# Fitting a minibinder to a Gemmata prohead protease domain

The starting design is a 65-residue minibinder with four strands linked by loops, and the prediction cannot settle on how it sits against its target, a prohead serine protease domain-containing protein from Gemmata. Every structure and binding change here comes from a computer's assessment of predicted interfaces, not from measurement.

Target sequence: MGELFGLVCPFYRAGDAGTEYELADGRFERFAPSAFERTLSRRRDVRCDLLHNGEIRLGYTSDGTVRLWTDAAGLWCSVRLTGAGGAYVRELVAGRTLRGASVSFYPRASRSFTVGGKRVLEHLDVDLVAFSPVASPAYLATTVTVRGAPLEVLEGEML

Starting binder: QDDEVYIPNEDLKAEPGDKALFYARDDDGDIYEVIVIVTKLERKDGGWLLYYRIDPNVIPKKITN

Predicted complex (target, then binder):
Amino acid sequence: MGELFGLVCPFYRAGDAGTEYELADGRFERFAPSAFERTLSRRRDVRCDLLHNGEIRLGYTSDGTVRLWTDAAGLWCSVRLTGAGGAYVRELVAGRTLRGASVSFYPRASRSFTVGGKRVLEHLDVDLVAFSPVASPAYLATTVTVRGAPLEVLEGEML
Amino acid sequence: QDDEVYIPNEDLKAEPGDKALFYARDDDGDIYEVIVIVTKLERKDGGWLLYYRIDPNVIPKKITN
Repeated sequence: MGELFGLVCPFYRAGDAGTEYELADGRFERFAPSAFERTLSRRRDVRCDLLHNGEIRLGYTSDGTVRLWTDAAGLWCSVRLTGAGGAYVRELVAGRTLRGASVSFYPRASRSFTVGGKRVLEHLDVDLVAFSPVASPAYLATTVTVRGAPLEVLEGEML
Repeated sequence: QDDEVYIPNEDLKAEPGDKALFYARDDDGDIYEVIVIVTKLERKDGGWLLYYRIDPNVIPKKITN
């Protein structure tokens, strides 16, 4: 049984450009440490999807396949990888095709302000819907890894 | 970066870039058909170290008994 593990959304950290993302309107998006408190405390069901070469559902917090928690760095996940989709994600992450993560959310409370001439959009509270391992994360501070042994090759044939 | 497997068959006919079908087992004991791309071959102990990468465009298929 494999496990997908990673920082799927960082909290803003001064001096780390990977904890913010420049939006098309020039504002720098970032997440406050409070951003996921409501999602976690109310046990909102959050899913993990693979959005590479189609869409594959990997699991949900509601059934225990997905666990989420926060620390000072941000929102972390653990996903129990089962089935064909799980094996696929494991190999893509192990091979570094999938290198970071992204989140899908509805903003509930955000603020816009300027500091040092830089326009900021900071999310204070979101309804987190889903997250996904991805090849090209918007937040470069995100990370994904897999745990457990690679698949054990039993036999093969050349094609 | 690449995974590897030892193939004891000295007569293996494979080259980098070739595709193979592997039957592979996960930690839970489930068996999958996996399409891989051979990336490198090295002679070892009368057989081969075969280096490979999963074909990123092919989802492994679980085998049910």

Each mutant makes one or more swaps in the parent sequence, meaning the best binder design so far, and is compared with it.

## The binder's second strand and beyond

Is p.Ala24Arg together with p.Arg25Tyr likely to strengthen binding? No, it probably weakens it. The swaps move a positive charge one place along the binder's second strand and add an aromatic ring. Neither design can be placed reliably, so contacts offer no explanation.

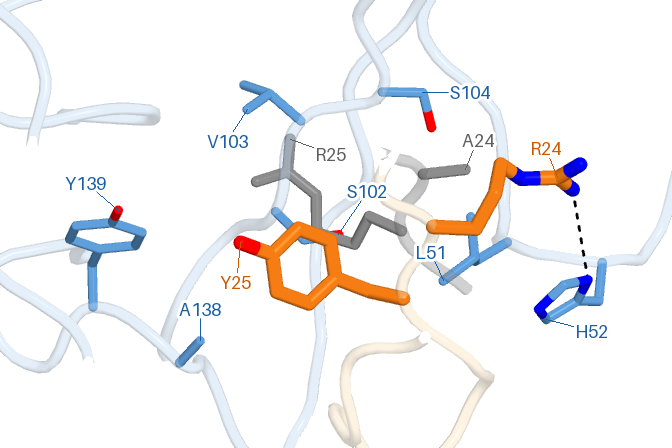
The p.Ala24Arg and p.Arg25Tyr swaps near target His52, Ser102 and Tyr139, with the old binder laid onto the new pose, old side chains gray, new ones orange and target residues blue. Throughout, dashed lines are the polar contacts of just the one model drawn; only those that persist from model to model count as bonds in the text.

After p.Ala24Trp, how well does this binder bind? Probably less well than before. A methyl group becomes a large, rigid double ring. That may be too bulky here, but the placement is still too uncertain to show a clash.

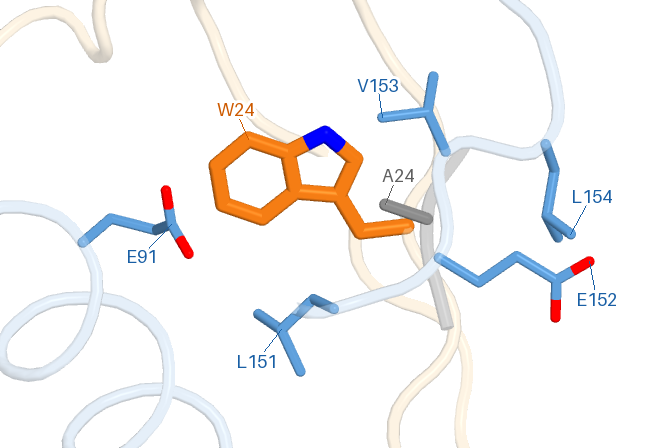
The p.Ala24Trp swap with target Glu91 and Leu151 to Leu154.

Would the p.Phe22Lys mutant bind better or worse than the parent sequence? Worse, by prediction. A hydrophobic ring on the second strand gives way to a charged chain that is costly to bury. This could account for the loss, though neither design has trustworthy contacts to check.

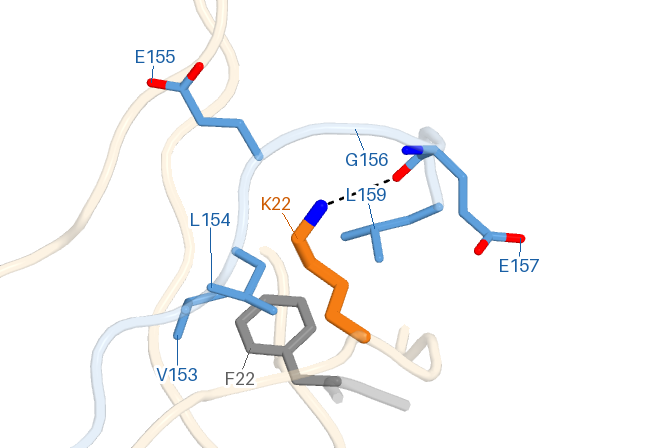
The p.Phe22Lys swap beside target Val153 to Glu157 and Leu159.

Is binding preserved, improved or reduced following p.Tyr23His, p.Tyr52Trp and p.Val58Arg? It is predicted to improve, and this mutant becomes the parent sequence. The binder now has a credible position on the target. Its His23 forms backbone hydrogen bonds with target Leu154 and Glu155, as neighbouring strands do in a sheet, and also rests against Glu155 and makes a further hydrogen bond to it.

On the binder's fourth strand, Trp52 lays its broad ring against target Glu91 and Val153, while Arg58, in the following loop, only grazes target Tyr88. Because the swaps arrive together, none can take the credit alone.

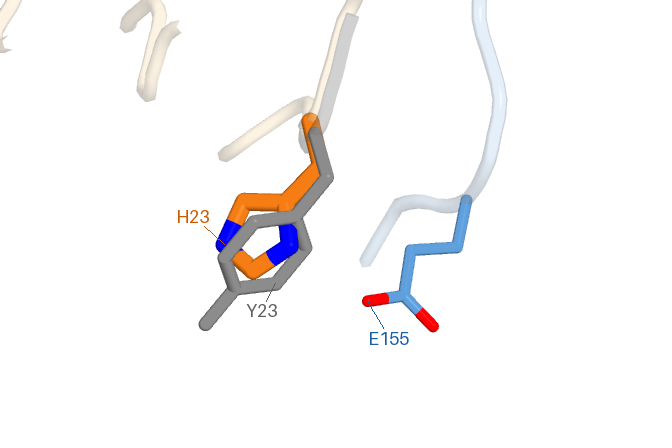
The p.Tyr23His swap beside target Glu155.

## Around the binder's acidic turn and amino terminus

Is binding impaired by p.Asp27Glu? Yes, the model expects so. Binder Asp27, in the loop after the second strand, touches target Met1 and hydrogen-bonds to its backbone, whereas glutamate merely brushes target Ala149. Binder Asp28, Tyr32 and Ile54 also lose their packing against target Met1, Ala87 and Tyr88, respectively. With the charge unchanged, the extra length seems to be what fits poorly.

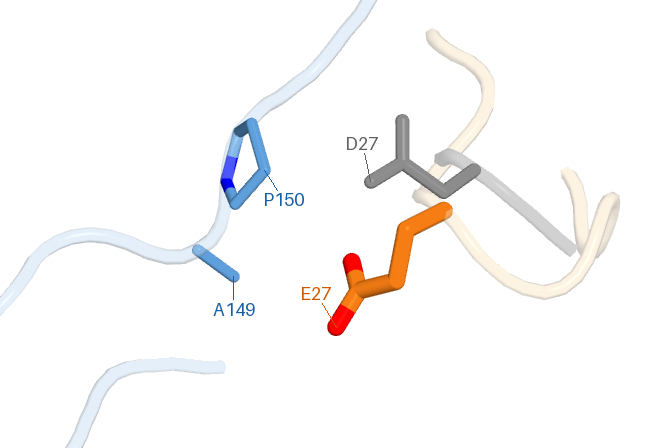
The p.Asp27Glu swap near target Ala149 and Pro150, with the old binder laid onto the new pose.

What is the likely effect of p.Tyr32Thr? Likely a loss in predicted binding. Tyr32, on the binder's third strand, covers target Gly83, Ala84 and Ala87 at the start of a helix, and with threonine the binder's placement becomes uncertain. Such small residues leave a shallow surface that a ring can lie on and a short side chain probably cannot span.

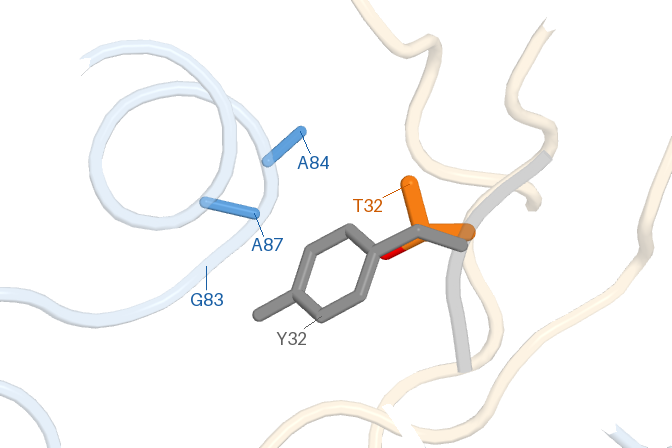
The p.Tyr32Thr swap with target Gly83, Ala84 and Ala87.

Is p.Gln1Met likely to strengthen binding? No, it is predicted to be about neutral, and the parent sequence stays. Glutamine and methionine alike only skim target Ala94, Gly95 and Arg96 from the tip of the binder's chain. A greasier side chain presumably gains little where so little is buried.

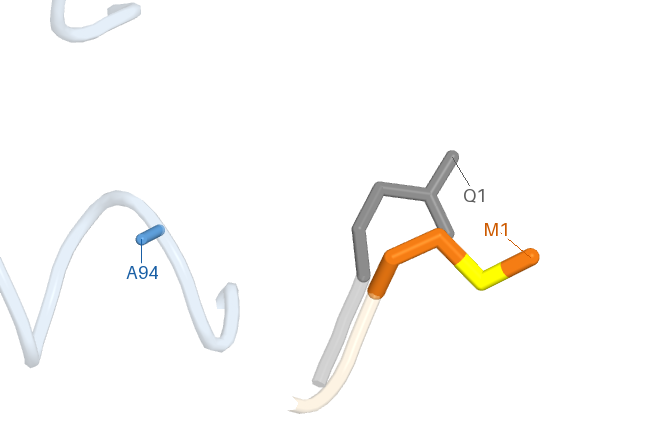
The p.Gln1Met swap near target Ala94.

## Strand and loop contacts across the interface

After p.Asp26Glu, p.Asn57Tyr and p.Ile59Val, how well does this binder bind? Probably less well than before. In the parent sequence, Asp26 ends the second strand in faint contact with target Leu151. In the loop after the fourth strand, binder Asn57 has a backbone hydrogen bond with target Asn53, and binder Ile59 leans on target Tyr88. The mutant has no dependable placement, and the blame cannot be divided among the swaps.

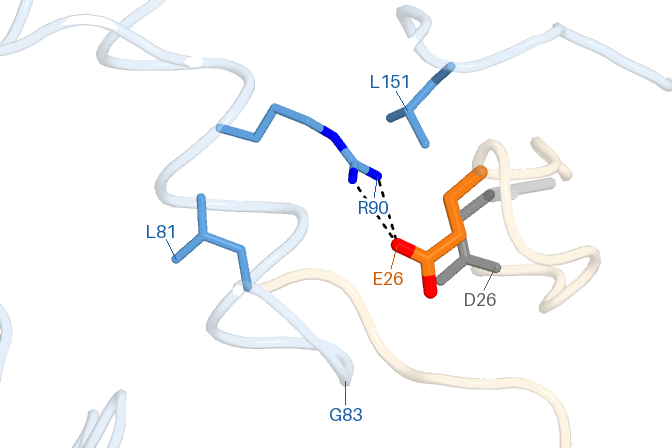
The p.Asp26Glu swap with target Leu81, Gly83, Arg90 and Leu151.

Would a mutant with p.Lys19Arg and p.Ala24Met bind better or worse than the parent sequence? Better, according to the prediction, and both swaps are carried forward. Binder Ala24 reaches only target Leu151, while methionine reaches Val153 too. Binder Arg19 keeps lysine's backbone pairing with target Leu159 but loses the packing there. Target Met1 now meets binder Asp26 and Tyr32 in place of Asp27 and Asp28, and binder Arg25 stops packing against target Glu152.

A flexible hydrophobic chain may suit position 24 better than the tryptophan or arginine tried earlier. Those had a different parent sequence, however, and methionine is not tested alone.

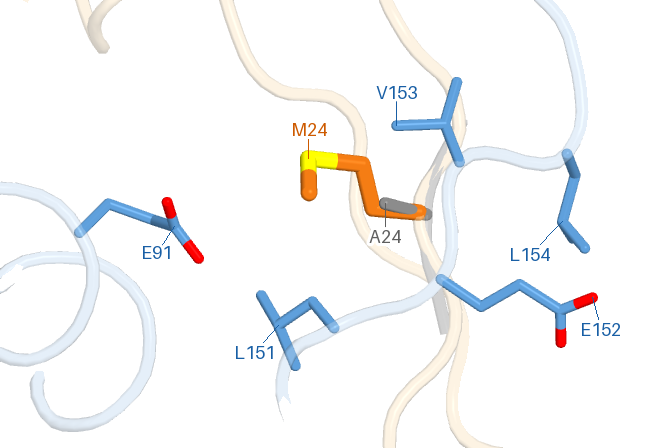
The p.Ala24Met swap with target Glu91 and Leu151 to Leu154.

Is binding preserved, improved or reduced following p.Ala20Gly and p.Leu21Phe? Reduced, in the model. Binder Ala20 sits against target Met158, and glycine leaves only glancing contact with target Glu157 to Leu159. Binder Phe21 keeps leucine's backbone pairing with target Glu157 and its contact with Leu159. Binder Val38 replaces Asp18 against target Met158, and binder Trp52 loses target Val153. Glycine removes a packing methyl and tends to loosen strands, so it is a plausible cause, though phenylalanine may contribute.

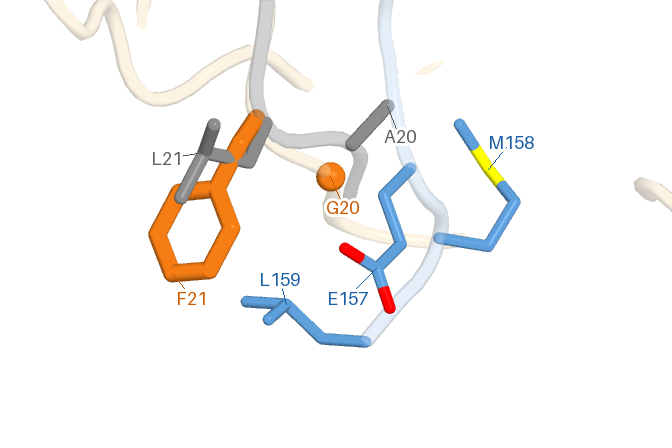
The p.Ala20Gly and p.Leu21Phe swaps beside target Glu157, Met158 and Leu159.

Is binding impaired by p.Leu21His, p.Asp27Met and p.Ile59Trp together? Yes, and the predicted loss is large. Beforehand, binder Leu21 pairs with target Glu157 and touches Leu159, binder Asp27 meets target Ala149, and binder Ile59 nestles against target Ile56 and Tyr88. Afterwards, no reliable arrangement emerges. Added polarity at 21, lost charge at 27 or added bulk at 59 could each be responsible.

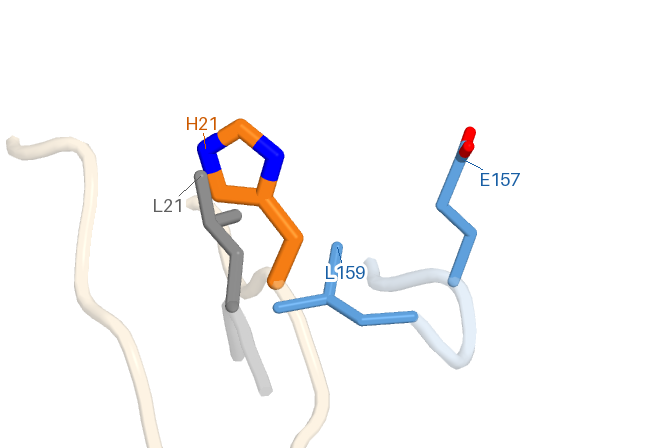
The p.Leu21His swap beside target Glu157 and Leu159.

## The loop facing target Tyr88

What is the likely effect of p.Ile59Pro? Likely a loss in computed binding. Binder Ile59 touches both target Ile56 and Tyr88, whereas proline keeps only Tyr88. Farther away, target Met1 trades binder Asp26 and Tyr32 for Asp27. Proline's shorter reach and restricted backbone may shift how the binder is seated.

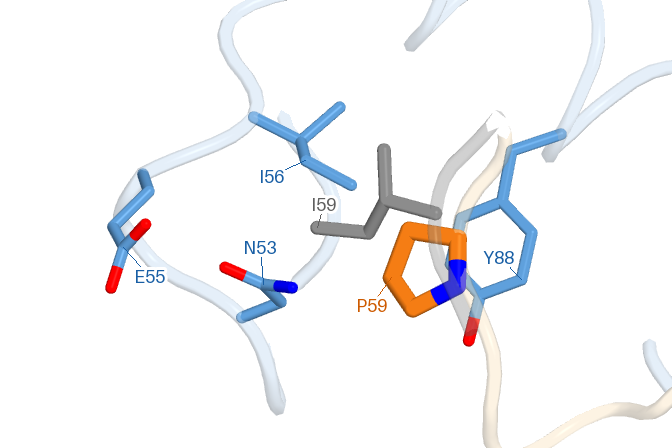
The p.Ile59Pro swap with target Asn53, Glu55, Ile56 and Tyr88.

Is p.Pro60Arg likely to strengthen binding? No, it is predicted to weaken it greatly. Binder Pro60 fits against Ala87 and Tyr88 on the target's helix, and with arginine the complex is no longer well defined. Proline stiffens a loop and packs well against aromatic rings, and a long, charged chain probably serves neither purpose here.

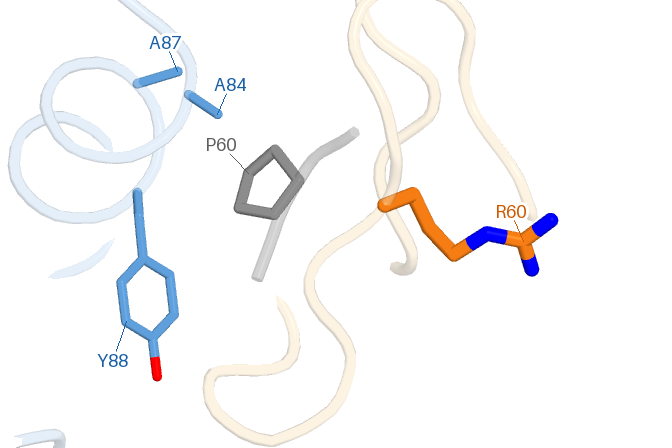
The p.Pro60Arg swap near target Ala84, Ala87 and Tyr88, with the mutant laid onto the earlier design's pose.

## The strand paired with the target's tail

After p.Leu21Ile, how well does this binder bind? Probably better than before, and the swap joins the parent sequence. Isoleucine keeps the backbone pairing with target Glu157 and the packing against Leu159, while binder Trp52 loses touch with target Val153. The contacts therefore do not explain the gain. Isoleucine branches close to the backbone and favors strands, so it may steady the pairing.

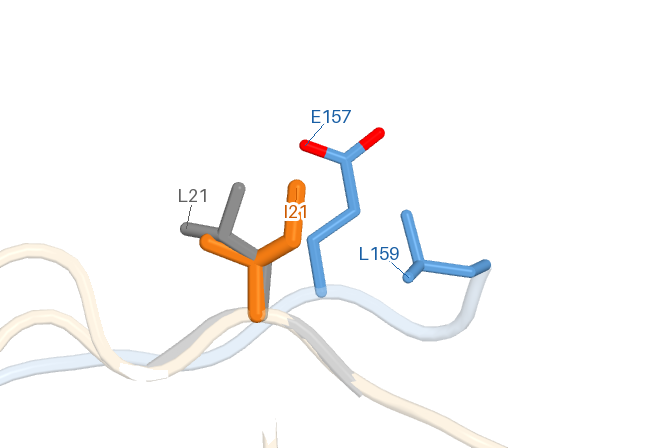
The p.Leu21Ile swap beside target Glu157 and Leu159.

Would the p.His23Lys mutant bind better or worse than the parent sequence? Better, as modelled, so lysine is kept. It retains the backbone bonds to target Leu154 and Glu155 and still lies along Glu155, though histidine's additional hydrogen bond is gone. Binder Pro56 and Asn57 gain backbone hydrogen bonds with target His52 and Asn53, respectively, while binder Ile59 leaves target Ile56. A positive charge may suit the acidic tail, although no salt bridge appears at this position.

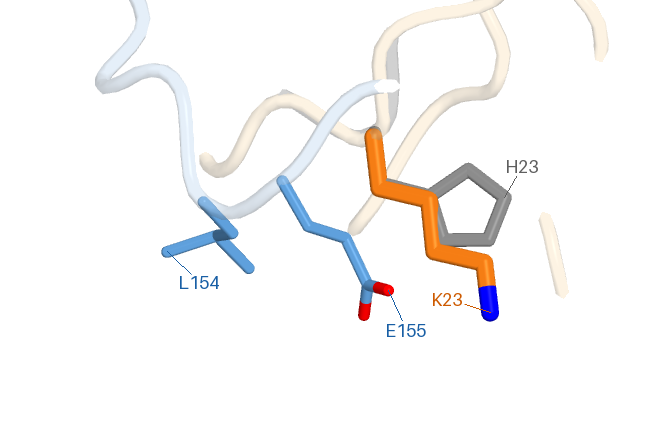
The p.His23Lys swap beside target Leu154 and Glu155.

Is binding preserved, improved or reduced following p.Arg25Glu? It is predicted to be sharply reduced. Both residues pair with the backbone of target Glu152 and touch Leu154, but only arginine forms a salt bridge with Glu152. Binder Asn57 also loses its hydrogen bond with target Asn53. Turning an attraction into a repulsion is the likeliest explanation.

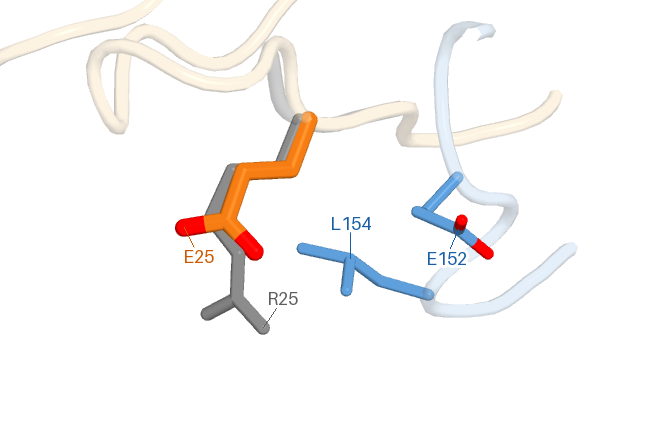
The p.Arg25Glu swap beside target Glu152 and Leu154.

## The whole interface

The best design overall is the p.His23Lys mutant, which differs from the start by p.Lys19Arg, p.Leu21Ile, p.Tyr23Lys, p.Ala24Met, p.Tyr52Trp and p.Val58Arg. Its interface is modelled with confidence, and it is predicted to bind far better than the starting design.

Final binder: QDDEVYIPNEDLKAEPGDRAIFKMRDDDGDIYEVIVIVTKLERKDGGWLLYWRIDPNRIPKKITN

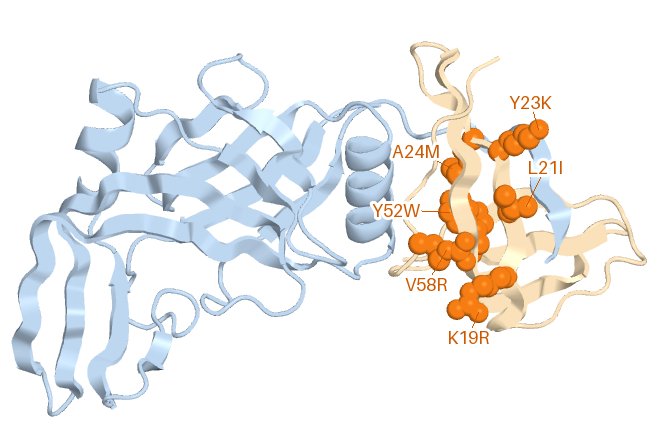
The final complex, with the target pale blue, the binder pale orange and side chains that differ from the start as orange spheres.

The predictions favor a binder whose second strand pairs, through the backbone at 19, 21, 23 and 25, with the target's tail from Glu152 to Leu159. Along that strand they favor positive side chains near the target's glutamates, namely lysine at 23 and salt-bridging arginine at 25. Hydrophobic residues supply much of the packing: binder Ala20 against target Met158, Ile21 against target Leu159, and Phe22 and Met24 around target Val153.

A second patch centres on the target's helix. Here the favored design keeps a ring at binder position 32 over target Gly83 and Ala84, sets Trp52 against target Glu91, and gathers its nonpolar Ile54, Ile59 and Pro60 around target Tyr88. Nearby, the binder's short Asp27 bonds to the backbone of target Met1.

The predictions argue most strongly against glutamate at binder position 25 and arginine at 60. They also disfavor lysine at 22, tryptophan at 24, glutamate at 27, threonine at 32 and proline at 59. Glycine at 20 and rings at 21 deserve caution too, though they are tested only alongside other swaps.